# Tuning a minibinder against a Fido domain protein

The target is a Fido domain-containing protein from Eubacteriales: MNITDKYNMTQEENIFYAKRNLVDSIWKEAMLEGVPFTFPETQTIVEGMKLDGKKEDDIVKVRNLKHSWEFLFDSIDYPLDFRYIKQMNHEVGKEGIVLNAGMLRNSEVSIGGTEWKPAIPDEEIVQGEIKEILSNYCVTDKSITLMLYLMRSQLFTDGNKRTAQLCANQIMIQNGKGIIAIPVKELQTFTGLLVEYYQTNRMTDIKKFVYEKGIDGLVIDREMTVQEEMSTYDFIKRSREIRSEKNKSKTR

The starting design is a 64-residue minibinder: MSETFKQVKRLKAQVTEIAKTMTDDEAKEWAAFFEKLMDNTDDASEVLALDQFKDAVEDVLKSR

The target site combines helical residues (Phe71, Asp74, Ser75, Arg83, Tyr84, Gln87, Glu91) with loop residues (Asp77, Tyr78, Pro79, Asp81, Lys94). The binder meets it mainly through helix 3, helped by its N-terminal region and helix 2. Nothing here is measured in a lab: structures and binding effects are all computational predictions.

## Phe5→Met

Problem: Does the binder attach better after Phe5→Met?

Solution: No, it is predicted to attach less well. Binder Phe5, in helix 1, rests against target Asp77 and Tyr78. Flexible methionine may replace that ring poorly in this design, though the candidate has no reliable pose to check. The starting design remains the current lead.

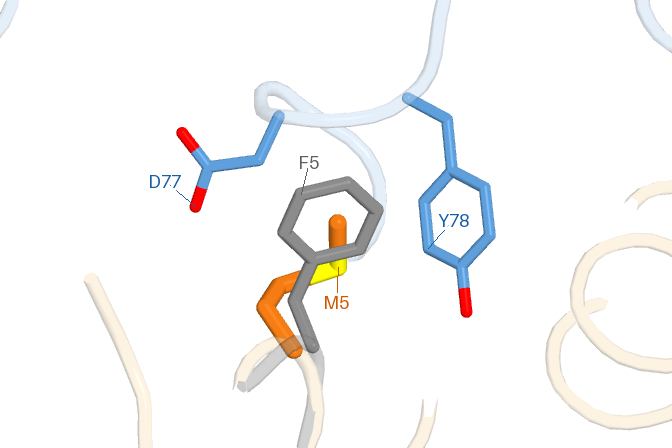
Phe5→Met overlaid on the earlier pose, with the old side chain gray, the new one orange, and target Asp77 and Tyr78 blue. The close-ups each come from a single predicted structure, whose polar contacts are dashed; the text follows the consensus of the predictions, so the two can differ.

## Asp42→Gln

Problem: True or false: Asp42→Gln changes binding very little.

Solution: False; predicted binding deteriorates. Asp42, in a binder loop, only grazes target Lys94. Removing its charge may cost a long-range attraction, but the candidate's placement is uncertain and the contacts settle little.

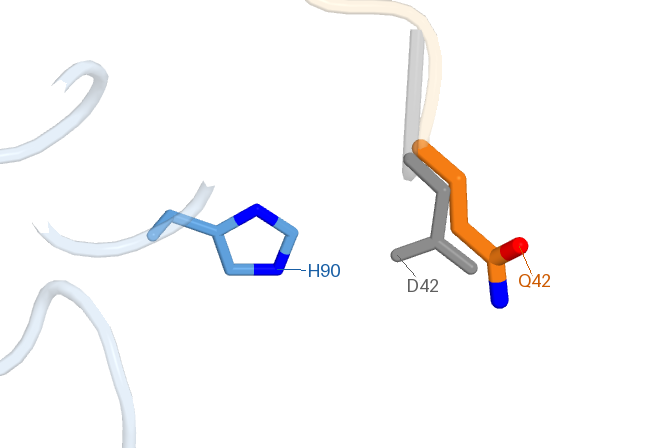
Asp42→Gln, shown with target His90.

## Phe5→Glu

Problem: What does Phe5→Glu do to recognition of the target?

Solution: Modelled recognition suffers. No dependable pose emerges, but the mutation removes the ring that meets target Tyr78 and probably puts a negative charge uncomfortably near target Asp77.

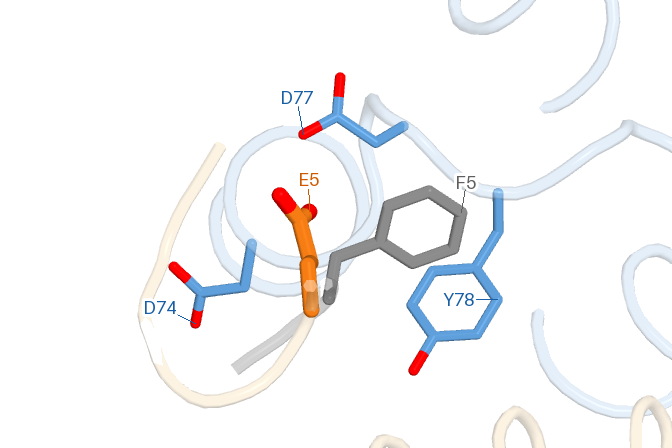
Phe5→Glu overlaid on the earlier pose, with target Asp74, Asp77 and Tyr78.

## Leu48→Tyr

Problem: How is binding affected by Leu48→Tyr?

Solution: Negatively, in the prediction. Binder Leu48, in helix 3, nestles among target Phe71, Tyr78 and Tyr84. Tyrosine may be too bulky and rigid for this aromatic cluster, although its own contacts cannot be established.

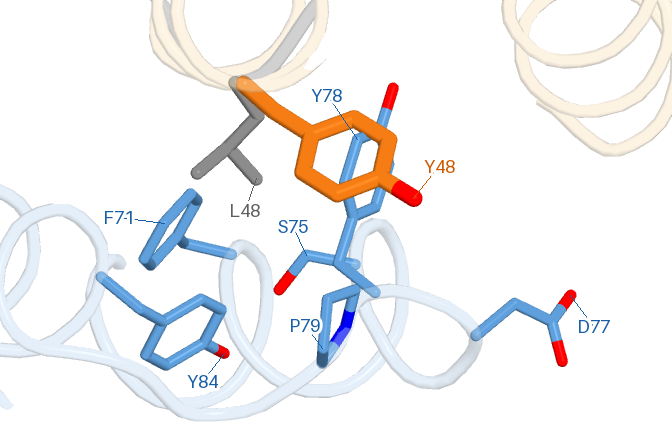
Leu48→Tyr overlaid on the earlier pose, with target Phe71, Tyr78 and Tyr84.

## Met1→Phe/Ser at position 5 (Phe5→Ser)

Problem: Does the binder attach better after Met1→Phe/Phe5→Ser?

Solution: No, it is expected to attach less well. Binder Met1 and Phe5 both lean on target Asp77, and Phe5 also reaches target Tyr78. Little serine probably cannot cover the same surface, but with paired mutations and no trustworthy pose, the cause stays open.

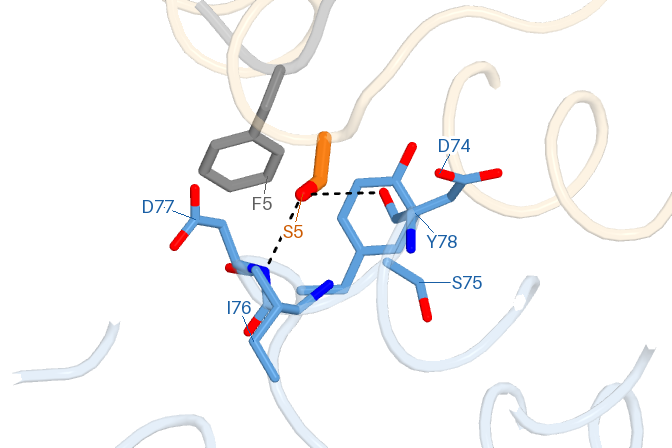
Phe5→Ser, shown with target Asp74, Asp77 and Tyr78.

## Ser45→Leu/Asp51→Gly

Problem: True or false: Ser45→Leu/Asp51→Gly changes binding very little.

Solution: False; predicted binding improves greatly, and this candidate becomes the current lead. Both mutations lie in binder helix 3. Where Ser45 merely brushes target Tyr78, leucine settles against target Phe71, Asp74 and Ser75. Binder Asp51 touches target Arg83 but also sits near the similarly charged target Asp81. Glycine drops that charge and hydrogen-bonds to Arg83 through its backbone.

The pose shifts as well. Binder Phe5, Ala44 and Leu48 gain contact with target Ser75, Glu91 and Arg83 respectively, while binder Glu35 loses its salt bridge to Arg83. Fuller packing and less repulsion are both plausible causes, and this candidate cannot separate them.

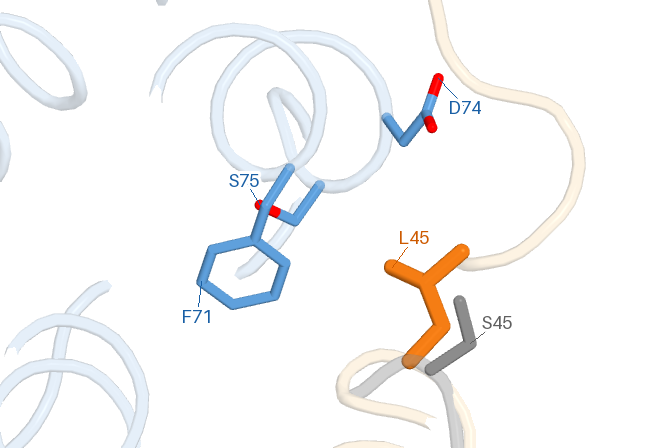
Ser45→Leu, shown with target Phe71, Asp74 and Ser75.

## Met38→Gln/Leu48→Phe/Asp55→Asn

Problem: What does Met38→Gln/Leu48→Phe/Asp55→Asn do to recognition?

Solution: Computed recognition suffers badly. In the current lead, all three binder residues touch target Arg83, with Asp55 forming a salt bridge. Neutral asparagine cannot keep that bridge, and phenylalanine may crowd the target's aromatic cluster. Without a reliable pose, no single mutation takes the blame.

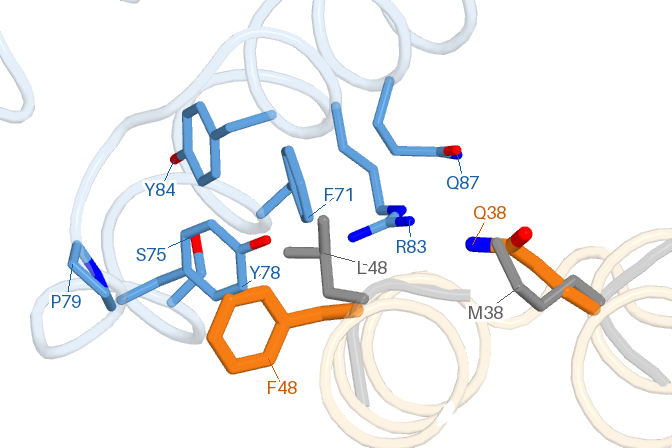
Leu48→Phe and Met38→Gln overlaid on the earlier pose, with target Phe71, Tyr78, Arg83 and Tyr84.

## Ser2→His/Gly51→Gln

Problem: How is binding affected by Ser2→His/Gly51→Gln?

Solution: Very negatively, according to the prediction. Ser2, in the binder's opening loop, hydrogen-bonds to target Asp77 and to the backbone of target Asp74. Histidine bonds to Asp77 but loses the Asp74 link. Binder Gln51 still hydrogen-bonds to target Arg83, yet binder Met38 and Leu48 no longer rest on that arginine, and binder Phe5 leaves target Ser75. Either larger side chain could be disturbing the fit.

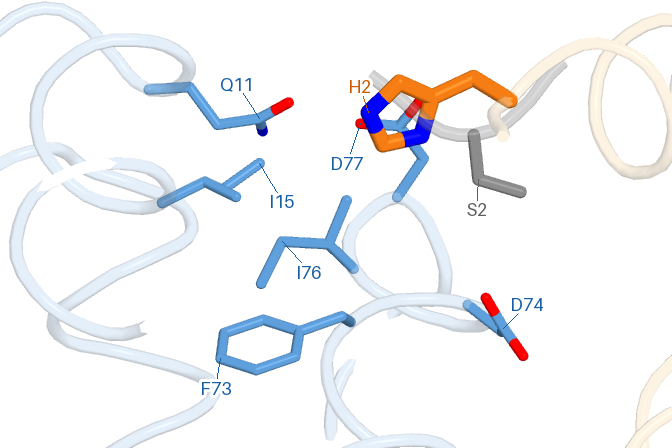
Ser2→His, shown with target Asp74, Ile76 and Asp77.

## Ser2→Glu/Gln52→Phe

Problem: Does the binder attach better after Ser2→Glu/Gln52→Phe?

Solution: No, it is predicted to attach far less well. Binder Glu2 finds no lasting contact, perhaps repelled by target Asp74 and Asp77. In binder helix 3, Phe52 lies against target Tyr78 and Pro79 but cannot make glutamine's hydrogen bond to Tyr78. Binder Phe5 also loses target Ser75. Both mutations remove hydrogen bonds, so both may contribute.

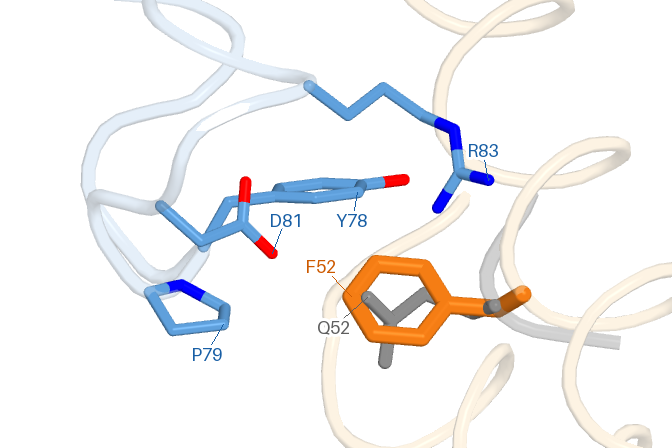
Gln52→Phe, shown with target Tyr78, Pro79, Asp81 and Arg83.

## Gly51→Gln/Asp55→Glu

Problem: True or false: Gly51→Gln/Asp55→Glu changes binding very little.

Solution: True, as modelled, so the current lead stays. Binder Gln51 touches and hydrogen-bonds to target Arg83, while Glu55 loses the salt bridge and remains near target Asp81.

In a shifted pose, binder Glu35 regains its bridge to Arg83, and binder Val47 and Gln52 add packing, while Phe5, Ala44 and Leu48 each lose some. These changes may cancel out. Since Gln51 is tolerated here, His2 looks the likelier culprit in Ser2→His/Gly51→Gln, unless Glu55 is compensating.

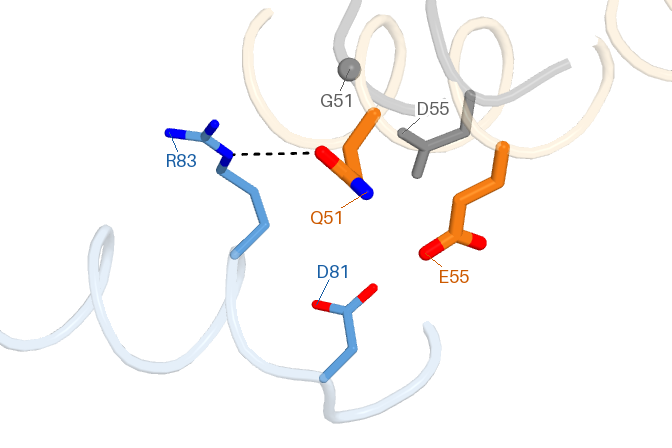
Gly51→Gln/Asp55→Glu, shown with target Asp81 and Arg83.

## Met38→Gln

Problem: What does Met38→Gln alone do to recognition?

Solution: Predicted recognition suffers. Met38, in binder helix 2, presses against target Arg83, whereas glutamine hardly reaches it. Arginine has a hydrocarbon stem beneath its charged tip, which may explain why nonpolar methionine suits it better.

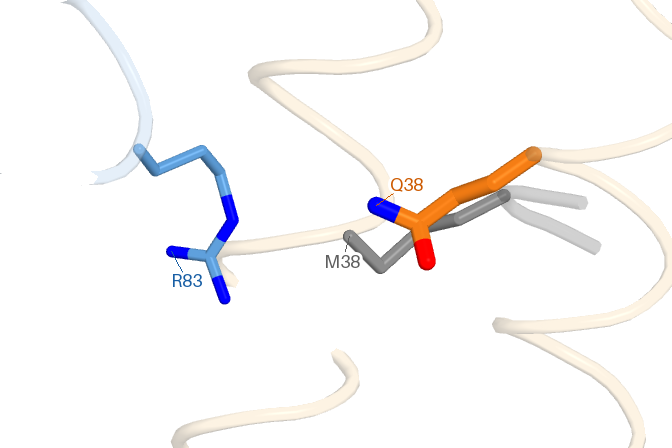
Met38→Gln, shown with target Arg83.

## Ala44→Arg

Problem: How is binding affected by Ala44→Arg?

Solution: Positively, in the prediction, making this the current lead. Ala44, in binder helix 3, contacts target Phe71, Gln87 and Glu91. Arginine keeps those, reaches target His90 and hydrogen-bonds to Gln87. Its length and positive charge plausibly suit this polar edge. Elsewhere, binder Gln52 gains target Pro79 but loses its hydrogen bond to target Tyr78, and binder Phe5 leaves target Ser75.

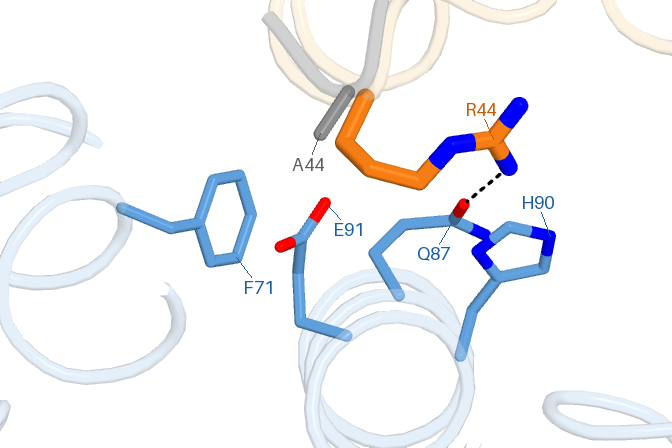
Ala44→Arg, shown with target Phe71, Gln87, His90 and Glu91.

## Phe5→Met/Trp30→Phe/Arg44→Gly

Problem: Does the binder attach better after Phe5→Met/Trp30→Phe/Arg44→Gly?

Solution: Yes, it is predicted to attach better, and all three mutations enter the current lead. Binder Met5 keeps phenylalanine's contacts with target Asp77 and Tyr78. Position 30, in binder helix 2, has no persistent target contact before or after. Binder Gly44 gives up arginine's hydrogen bond and only skims target Phe71, Gln87 and Glu91.

The contacts do not explain this gain. Phe5→Met alone sets the starting design back, so either its effect depends on context or its companions outweigh it.

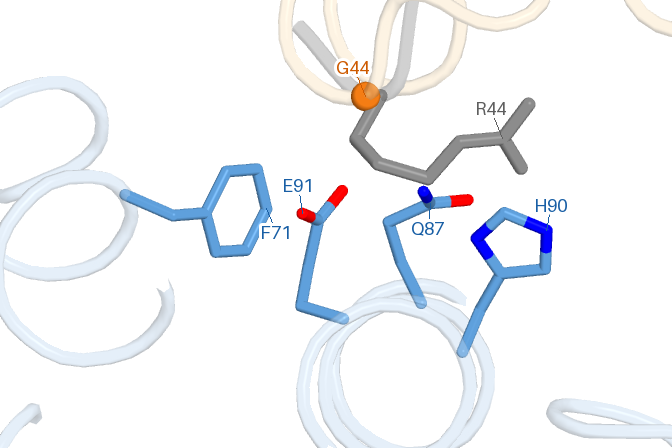
Arg44→Gly, shown with target Phe71, Gln87, His90 and Glu91.

## Val47→His

Problem: True or false: Val47→His changes binding very little.

Solution: False; computed binding deteriorates sharply. Val47, in binder helix 3, sits against target Gln87, and histidine touches both Gln87 and target Arg83. The contacts alone do not account for the loss, though a larger, polar ring may be costly to bury beside arginine.

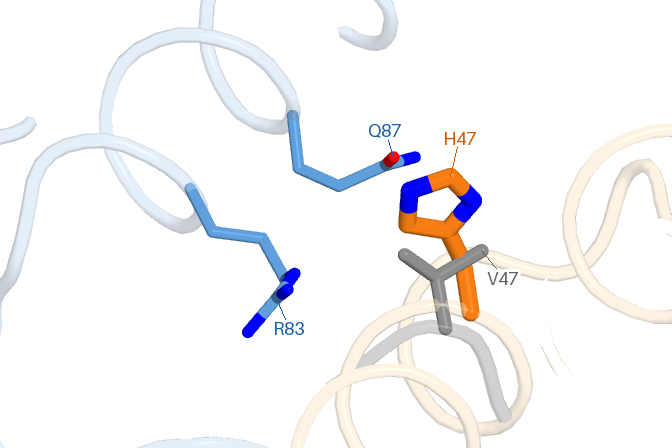
Val47→His, shown with target Arg83 and Gln87.

## Leu45→Ala/Ala49→Leu/Gly51→Tyr

Problem: What does Leu45→Ala/Ala49→Leu/Gly51→Tyr do to recognition?

Solution: Modelled recognition suffers severely, and no convincing pose emerges. Shortening binder Leu45 probably sacrifices packing against target Phe71, Asp74 and Ser75. The other mutations add bulk where binder Ala49 grazes target Tyr78 and binder Gly51 bonds to target Arg83. Any of them could contribute.

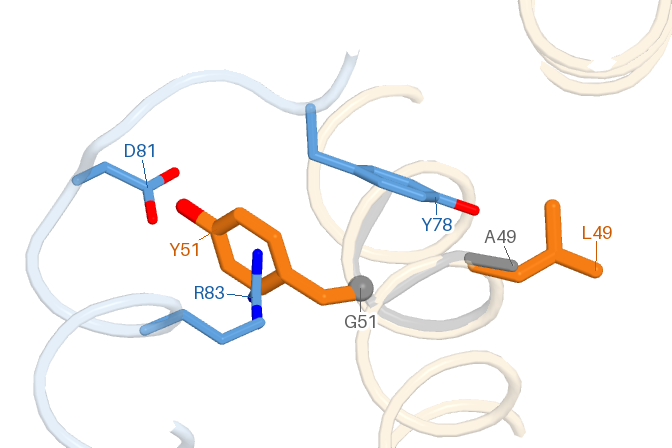
Gly51→Tyr and Ala49→Leu overlaid on the earlier pose, with target Tyr78, Asp81 and Arg83.

## What this target wants

The best design carries Phe5→Met/Trp30→Phe/Ala44→Gly/Ser45→Leu/Asp51→Gly. It has a confidently modelled interface and is predicted to bind far better than the start.

Its sequence is: MSETMKQVKRLKAQVTEIAKTMTDDEAKEFAAFFEKLMDNTDDGLEVLALGQFKDAVEDVLKSR

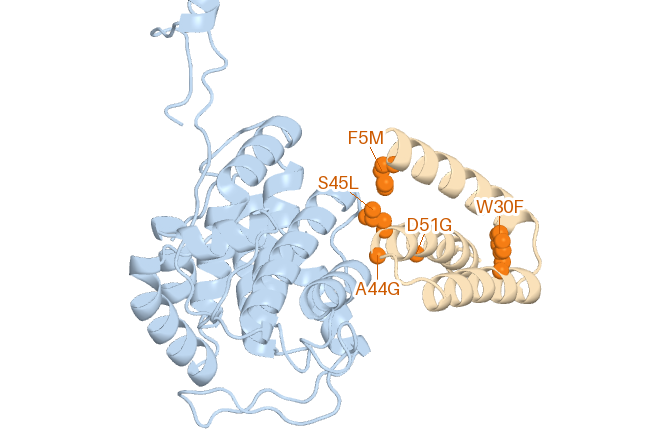
The final complex, with the target pale blue, the binder pale orange and side chains that differ from the start as orange spheres.

The predictions favor a binder whose helix 3 presents leucines at 45 and 48 to the target's aromatic patch, with compact valine at 47. They favor glycine at 51, where the backbone can bond to target Arg83, although its benefit is seen only together with Leu45. Around that core, binder Met38 and Asp55 offer Arg83 nonpolar packing and a salt bridge, binder Gln52 covers target Tyr78 and Pro79, and a small serine at 2 and a hydrophobic residue at 5 meet the target's Asp77 loop. Binder position 44 appears permissive, with both arginine and glycine occurring in improved candidates.

The predictions disfavor tyrosine at binder position 48, histidine at 47, glutamate at 5 and glutamine at 38 or 42. Combined mutations also suggest caution about enlarging Ser2 or shrinking Leu45.